# A nanobody on the helices of a Sel1 repeat protein

The surface this nanobody covers is a mostly helical stretch of a bacterial Sel1 repeat family protein, where aromatic and aliphatic side chains lie among polar ones.

Target sequence: MSDIGMDLASGIAAFEAKEFAKALKLLSPLAEQGDPQSQYRMAIMYQNGLGLVKNELLAFKWMRAAADQGLALAQHGLGFMYLNGECAAKDPAQAARWFRLAAQQGLAGSQQTLGMMYEHGLGVGRDEAEARKWYQLARGGN

Starting nanobody: QVQLVESGGGLVQPGRSLRLSCAASGYILRLLSVAWYRQAPGKQRELVASISWEGTTKYADSVKGRFTISRDNGKNTVYLQMNSLKPEDTAVYYCNVPGFDYWGQGTQVTVSS

Co-folded model of the target and the binder:
């Protein structure tokens, strides 16, 4: 019997080592089976053409699947897709909603980004007190 | 308000190099995705290079192999190393967080013989 945990760990290690052909082989079946860590990395590979042909529709599909499962990194990645209009139509309000979910899980990059969105009134009403709150959390976390 | 400050531009001959710097006070740049854009007179601003907060880099086809974006966490600075400069690289260069519509003054790069 295969060890799904070992295949996931090996696939993540391959991705981290930029061995994207190997990462694809190990992570693609796990993503199809619903593993959110694999789905997130599949999304990054499709978004950037890493080890396969770039495909923005599949990048969004996999990022959304991982984000819907509550993976903070994927919620952040989906937030940036909406903020930039990359792989999704630009929608700052939608971006702020996804960044908030990741920020509430303590992801410092999402907390700082959400703070900047409140400071500039991007996708949310401008609110400097709310911005300051998120900036302080980002400084205290990772 | 957030204002990333660009520096390092100048007048250079074709084939030479420049390094641009993007710095901010009060923010931790390693927690941000940062991109360089450029705008020539009468043209739309275009993406040149980006580095995501987890380290993934992207480049416009026109600069791939010549420009390198990098991050120095110790200096809280993002750099754009521009090698083999061509006259068509002449523009004002800006750094920003992708998706934000607030721009600094930029830094002028002029490549001419």
């Amino acid at each position: 019997m295969s060890d799904i945990g070992m295949d996931l760990a090996s696939g993540i290690a391959a991705f981290e080592a930029k061995e994207f052909a190997k990462a694809l082989k190990l992570l693609s079946p796990l993503a199809e089976q619903g593993d959110p860590q694999s789905q997130y990395r599949m999304a990054i590979m499709y978004q950037n053409g890493l080890g396969l042909v770039k495909n923005e529709l599949l990048a969004f599909k996999w990022m959304r699947a991982a984000a819907d499962q509550g993976l903070a990194l994927a919620q952040h990645g989906l937030g940036f897709m909406y903020l930039n209009g990359e792989c999704a139509a630009k929608d700052p309000a939608q971006a702020a909603r996804w960044f908030r979910l990741a920020a509430q899980q303590g992801l410092a990059g999402s907390q700082q980004t959400l703070g900047m969105m409140y400071e500039h009134g991007l996708g949310v009403g401008r609110d400097e007190a709310e911005a300051r709150k998120w900036y302080q959390l980002a400084r205290g976390g990772n | 308000q957030v204002q990333l400050v660009e520096s390092g531009g100048g007048l250079v001959q074709p084939g030479r190099s420049l390094r641009l710097s993007c710095a901010a006070s009060g923010y931790i740049l390693r927690l941000l995705s940062v991109a360089w854009y450029r705008q020539a007179p009468g043209k739309q601003r275009e993406l040149v290079a980006s580095i995501s907060w987890e380290g993934t880099t992207k480049y416009a086809d026109s600069v791939k192999g010549r420009f390198t974006i990098s991050r120095d966490n110790g200096k809280n600075t993002v750099y754009l190393q521009m090698n083999s400069l061509k006259p068509e690289d002449t523009a004002v260069y800006y750094c920003n967080v992708p998706g934000f519509d607030y721009w600094g003054q930029g830094t002028q790069v002029t490549v001419s013989s």

All structures and outcomes here are computed, so experiments might show otherwise. Numbering is sequential along each chain, not an antibody scheme. Each mutant is built on the running best and compared with it, and its edits are carried forward only where stated.

## CDR3 and CDR1

Does Phe100Tyr in CDR3 bring about stronger binding than the starting design has? No, predicted binding weakens greatly. The phenylalanine nestles among target Leu83, Met116, His120 and Leu122, whereas the mutant cannot be placed reliably. This largely nonpolar pocket probably has no use for a hydroxyl.

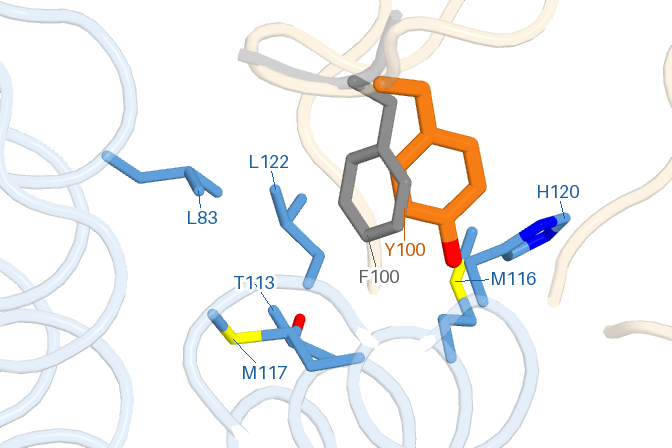
Phe100Tyr laid onto the earlier pose, with the old side chain gray, the new one orange, and target residues including Leu83, Met116 and His120 blue. These views use one predicted model apiece and draw its polar contacts as dashes; the text counts only contacts that most of the models share.

We want a binder at least as good as the running best, so does Pro98His in CDR3 clear that bar? Yes, it is predicted to be about level. Proline grazes target Phe80, Leu83 and Asn84, and histidine settles against Asn84. CDR2 gains contacts while binder Phe100 loses target His120, perhaps an even trade. Proline stays.

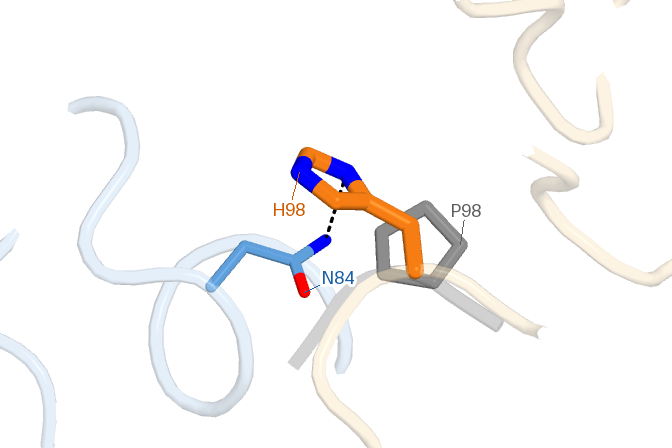
Pro98His beside target Asn84.

Does Leu32Arg in CDR1 cost us anything? Yes, much of the predicted binding is lost. Leucine rests on target Met116, and with arginine no convincing complex emerges. A long, charged side chain likely suits that greasy contact poorly.

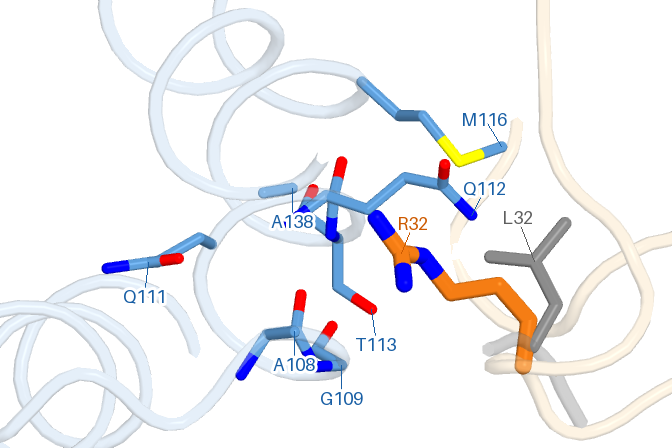
Leu32Arg laid onto the earlier pose, near target Gln112, Thr113 and Met116.

With Leu31Ser next door, does the binder become less sticky? Yes, far less, by prediction. Leucine covers target Ala108, Gly109 and Gln112, while the mutant's placement is uncertain. Small residues leave a helix surface open to packing, and serine is probably too short and polar to cover it.

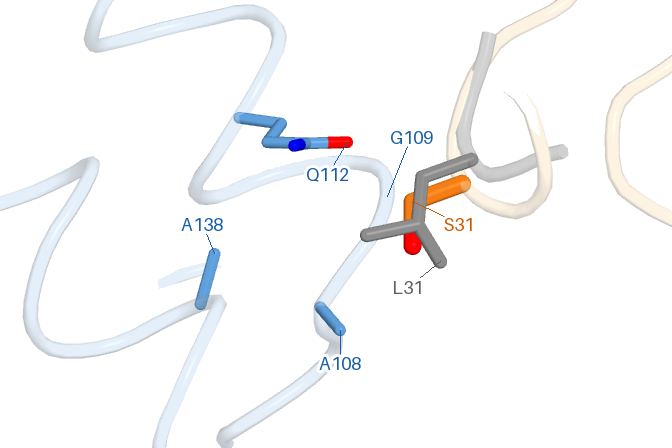
Leu31Ser facing target Ala108, Gly109 and Gln112.

## The tip of CDR2

Does Trp53Tyr render the binder less effective? No, it is predicted to bind more effectively, and it becomes the running best. Tryptophan lies against target Leu73 and His76. Tyrosine keeps His76, reaches Leu107 and Gly109, and hydrogen-bonds to the Gly109 backbone. Aromatic packing with a polar anchor plausibly explains the gain.

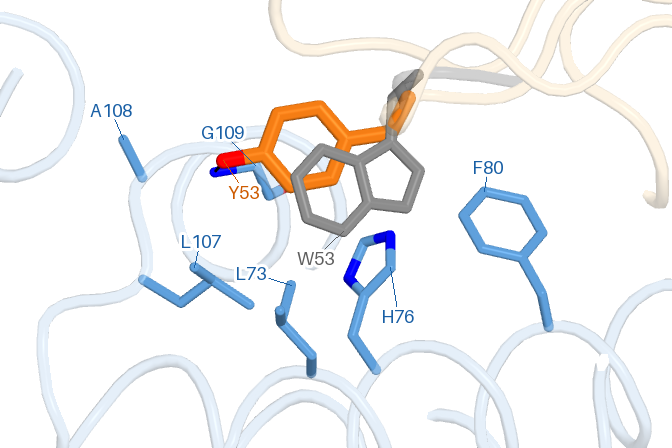
Trp53Tyr among target Leu73, His76, Leu107 and Gly109.

Does binding get worse or better with Glu54Gln? Most likely neither, the prediction says, and glutamate stays. Both side chains hydrogen-bond to target Tyr40, which suggests that the charge matters little.

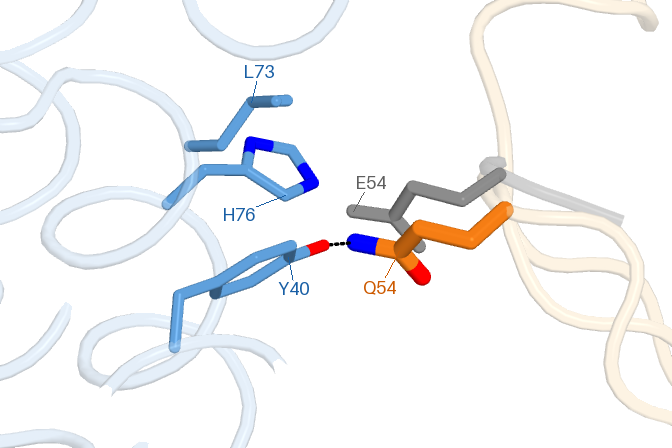
Glu54Gln near target Tyr40, Leu73 and His76.

## The CDR1 leucines

Does Leu32Phe give stronger binding than the running best? No, modelled binding weakens sharply. Leucine now touches target Gln112 and Met116, but phenylalanine yields no dependable arrangement. Since arginine also fares badly, size and shape seem to matter, and being nonpolar is not enough.

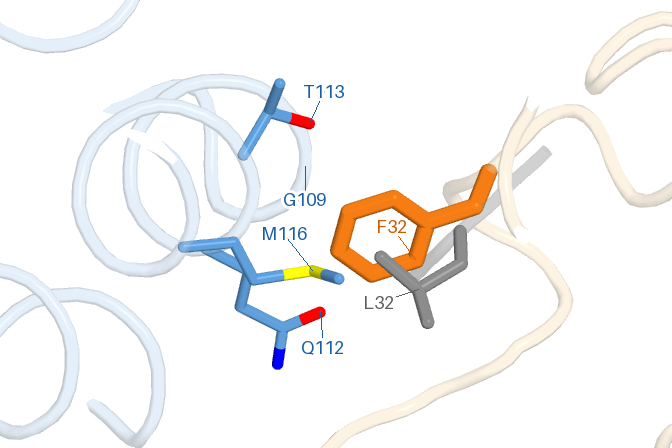
Leu32Phe beside target Gln112 and Met116.

Does Leu31Tyr at least match the running best? No, it falls far short in the prediction. Leucine contacts target Ala108 and Gln112, whereas tyrosine contacts Ala108 and Gly109. The binder shifts, its Tyr27 losing a hydrogen bond to target Glu119 and its Tyr53 losing packing against Gly109. The larger ring apparently displaces its neighbours.

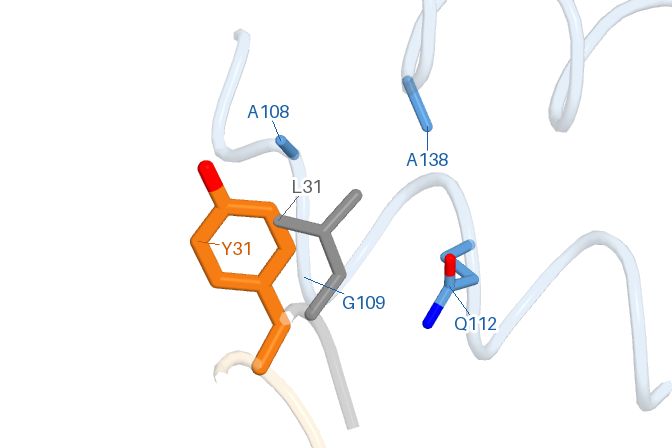
Leu31Tyr against target Ala108, Gly109 and Gln112.

Does Leu31Ile cost any binding? Yes, a great deal is predicted to go. Leucine's fit against target Ala108 and Gln112 gives way to an uncertain complex. Isoleucine is the same size but branches nearer the backbone, so the three substitutions together suggest a need for leucine's particular shape.

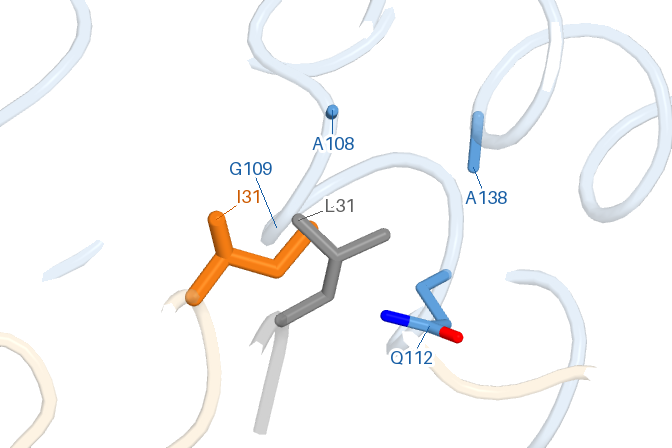
Leu31Ile near target Ala108 and Gln112.

## The flanks of CDR2 and CDR3

With Leu29Ile/Thr56Phe, does the binder become less sticky? No, it is predicted to be stickier, and both edits are carried forward. Position 29 in CDR1 makes no lasting target contact either way. In CDR2, threonine only brushes target Asn48, while phenylalanine reaches the hydrophobic Phe15, Ile44 and Leu50. Covering that patch could explain the gain, though neither edit is tested alone.

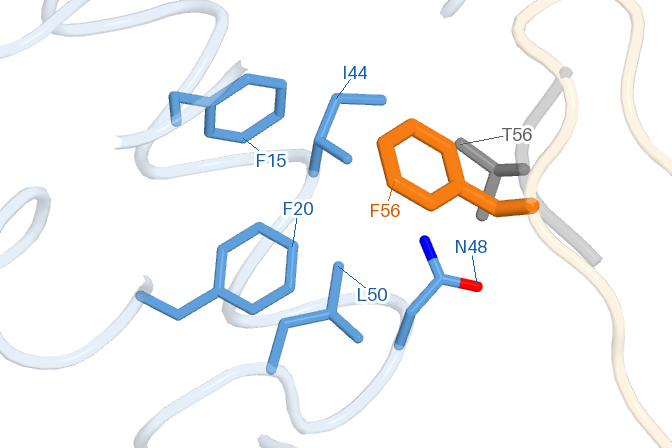
Thr56Phe among target Phe15, Ile44, Asn48 and Leu50.

Does Ser33Val/Phe100Pro make the binder less effective? Yes, far less, as modelled. Ser33 in CDR1 touches target Phe80 and Phe100 fills its pocket, but the mutant finds no trustworthy placement. Proline removes the ring and constrains the backbone, while valine adds bulk. Either could be responsible.

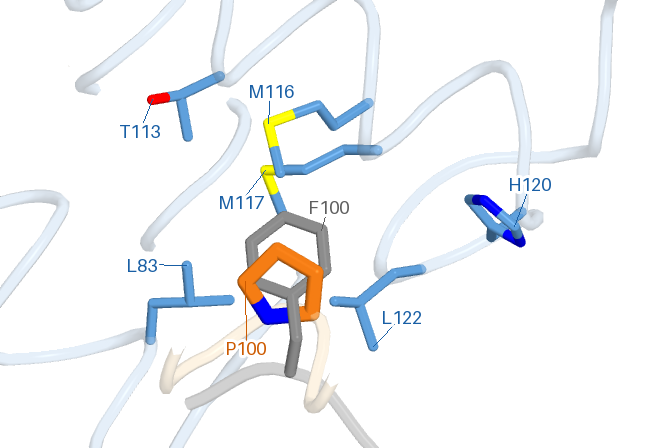
Phe100Pro amid target Leu83, Met116, His120 and Leu122.

Is binding worse or better with Asp101Tyr/Tyr102Thr at the end of CDR3? Much worse, the prediction says. Both new residues hydrogen-bond to target His120, and threonine retains the old tyrosine's packing there. Yet target Lys90 loses its salt bridge to binder Asp101 and its hydrogen bond to the Gly99 backbone. Those losses may dominate, although the edits cannot be separated.

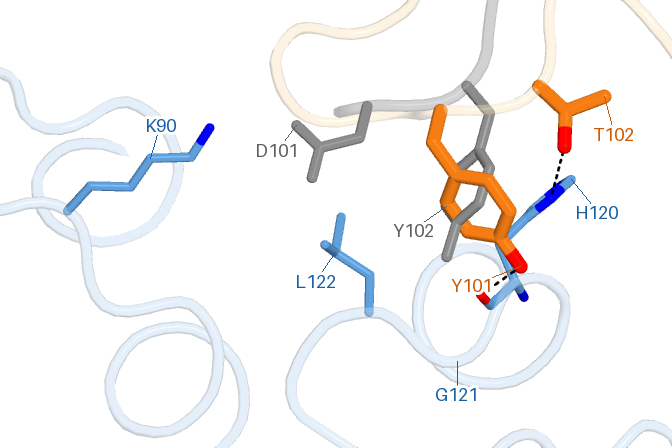
Asp101Tyr/Tyr102Thr near target Lys90 and His120.

Does Ser52Arg in CDR2 bring about stronger binding? Yes, stronger binding is predicted, and the edit joins the running best. Serine has no consistent partner, whereas arginine lies against target Phe80. That ring also gains binder Pro98 while losing Ser33 and Val97, and binder Glu54 gives up its bond to target Tyr40. Arginine's reach and flat end group probably suit the aromatic surface.

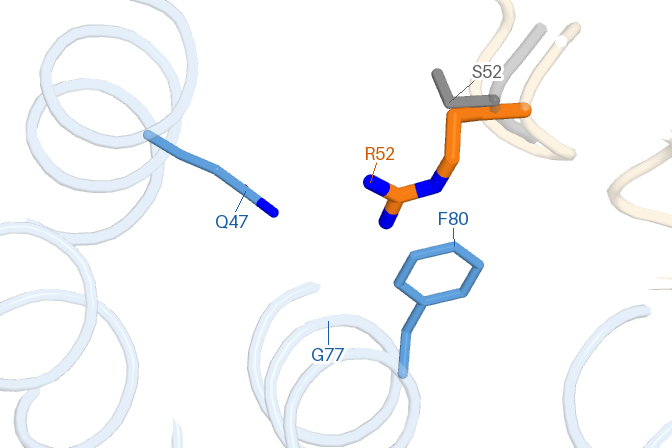
Ser52Arg with target Gln47, Gly77 and Phe80.

Does Gly99His in CDR3 clear the bar set by the running best? No, it is predicted to fall far short. Glycine's backbone hydrogen-bonds to target Asn84. Histidine also bonds to Asn84 and presses against it and Leu83, but the binder moves. Its Ile28 loses a backbone bond to target Gln112, and its Leu31 leaves Ala108 and Gly109 for Leu73 and His76. The local gain seems to unseat CDR1.

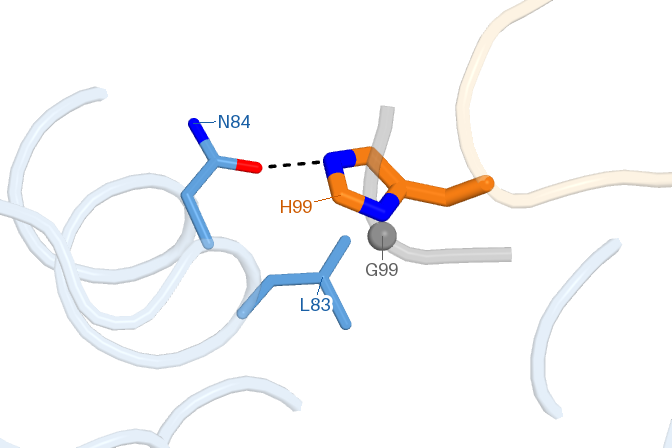
Gly99His beside target Leu83 and Asn84.

## Across the three loops

Does Tyr53Ser/Glu54Lys in CDR2 cost us anything? Yes, the predicted loss is large, and the mutant's position becomes unclear. Serine lacks the ring that spans target His76, Leu107 and Gly109, while lysine reverses a charge lying loosely near Tyr40, Leu73 and His76. Losing the ring is a plausible cause, but lysine may contribute.

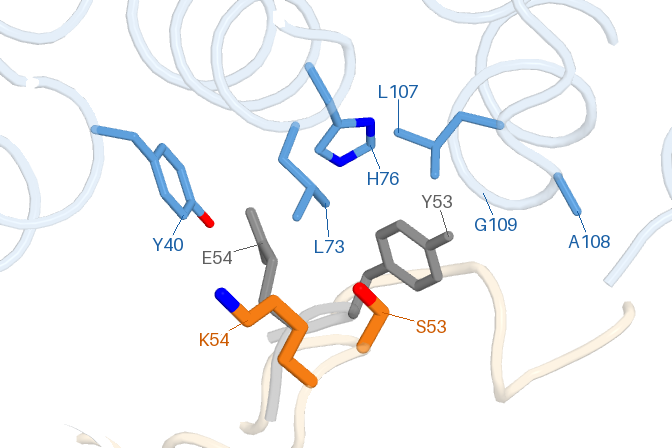
Tyr53Ser/Glu54Lys laid onto the earlier pose, near target Tyr40, His76 and Gly109.

With Ile28Asp in CDR1, is the binder less sticky? Yes, it is expected to be. The backbone bond to target Gln112 survives, but packing against Arg139 disappears, and aspartate forms no salt bridge there in return. Elsewhere, binder Arg52 pairs with target Glu86, while binder Lys58 nears the like-charged target Lys54. Nonpolar contact with Arg139 seems more useful than a nearby negative charge.

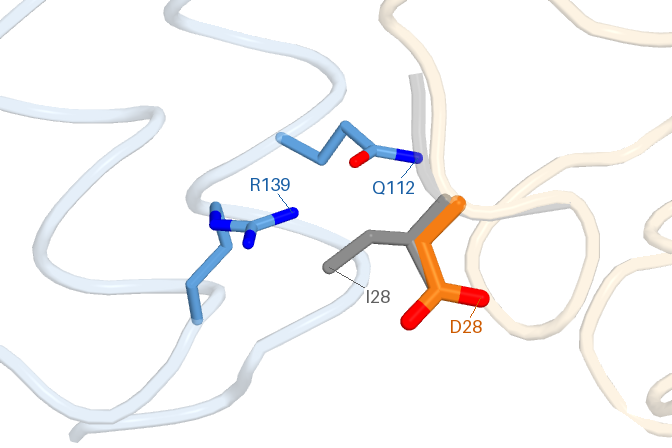
Ile28Asp with target Gln112 and Arg139.

Does Phe100Trp in CDR3 render the binder less effective? Yes, much less, by prediction. Tryptophan keeps target Met116, Met117, His120 and Leu122 but loses Leu83, and binder Val97 comes off Met116. New contacts elsewhere with target Phe80 and Lys90 do not compensate. As with tyrosine, the pocket appears to resist anything larger than phenylalanine.

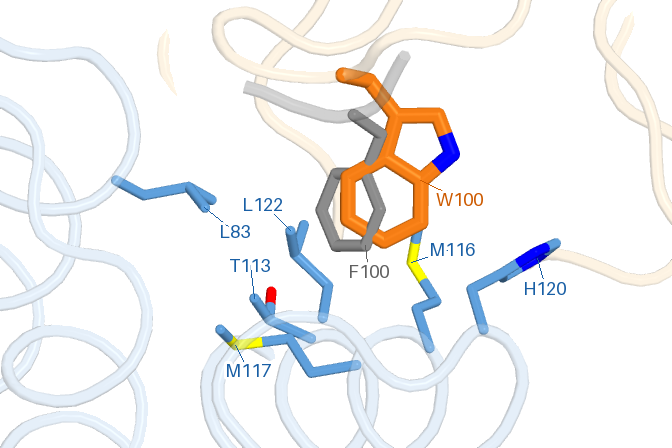
Phe100Trp among target Leu83, Met116, Met117, His120 and Leu122.

Does binding get worse or better with Ser33Asn/Glu54Ser? Worse, according to the prediction. Asparagine in CDR1 turns a glancing contact with target Phe80 into a firm one, while position 54 remains peripheral. Binder Arg52 leaves Phe80 for Glu86, and binder Tyr53 loses Leu107 and its bond to Gly109. Asparagine may compete with arginine for Phe80, but the paired edits leave the cause open.

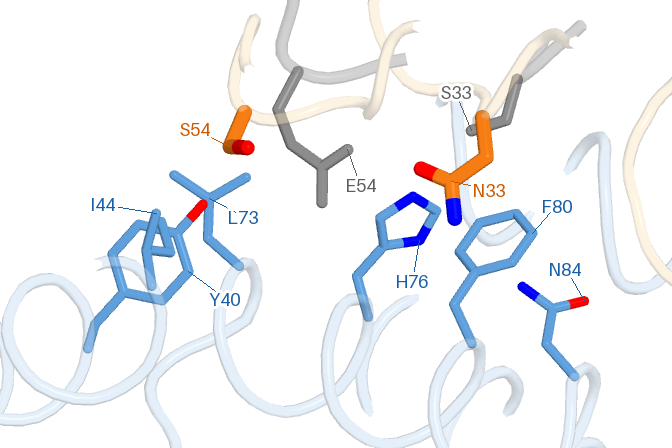
Ser33Asn/Glu54Ser near target Tyr40, Ile44 and Phe80.

## The whole interface

The best design overall carries Leu29Ile/Ser52Arg/Trp53Tyr/Thr56Phe. It is predicted to bind far better than the start, with a confidently modelled interface.

Final nanobody: QVQLVESGGGLVQPGRSLRLSCAASGYIIRLLSVAWYRQAPGKQRELVASIRYEGFTKYADSVKGRFTISRDNGKNTVYLQMNSLKPEDTAVYYCNVPGFDYWGQGTQVTVSS

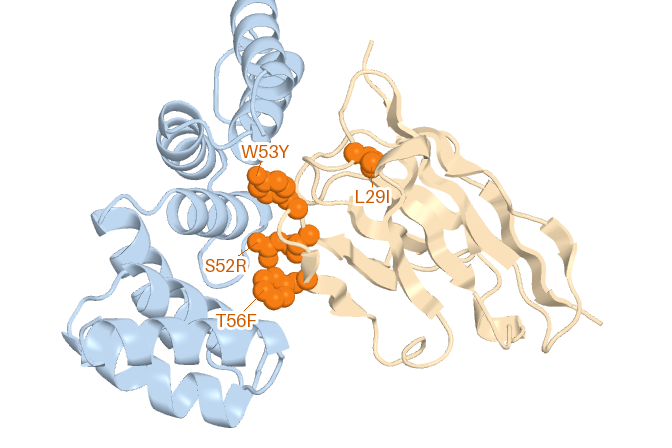
The final complex, with the target pale blue, the binder pale orange and the side chains that differ from the start as orange spheres.

So what does this target want? The predictions favor closely fitted nonpolar side chains in CDR1 and CDR3: Leu31 over target Ala108, Gly109 and Gln112, Leu32 on Met116, and Phe100 in the pocket between Leu83 and His120. They also favor keeping binder Ile28 against target Arg139, glycine at position 99, and the Asp101 and Tyr102 pair.

In CDR2, they favor side chains with reach and flat faces: Arg52 on target Phe80, Tyr53 bonded to the backbone of target Gly109 and, tested only alongside Ile29, Phe56 over target Phe15 and Ile44. They argue against reshaping or adding polarity at binder positions 31, 32 and 100, and against bulk that wins a local contact while pulling another loop out of place.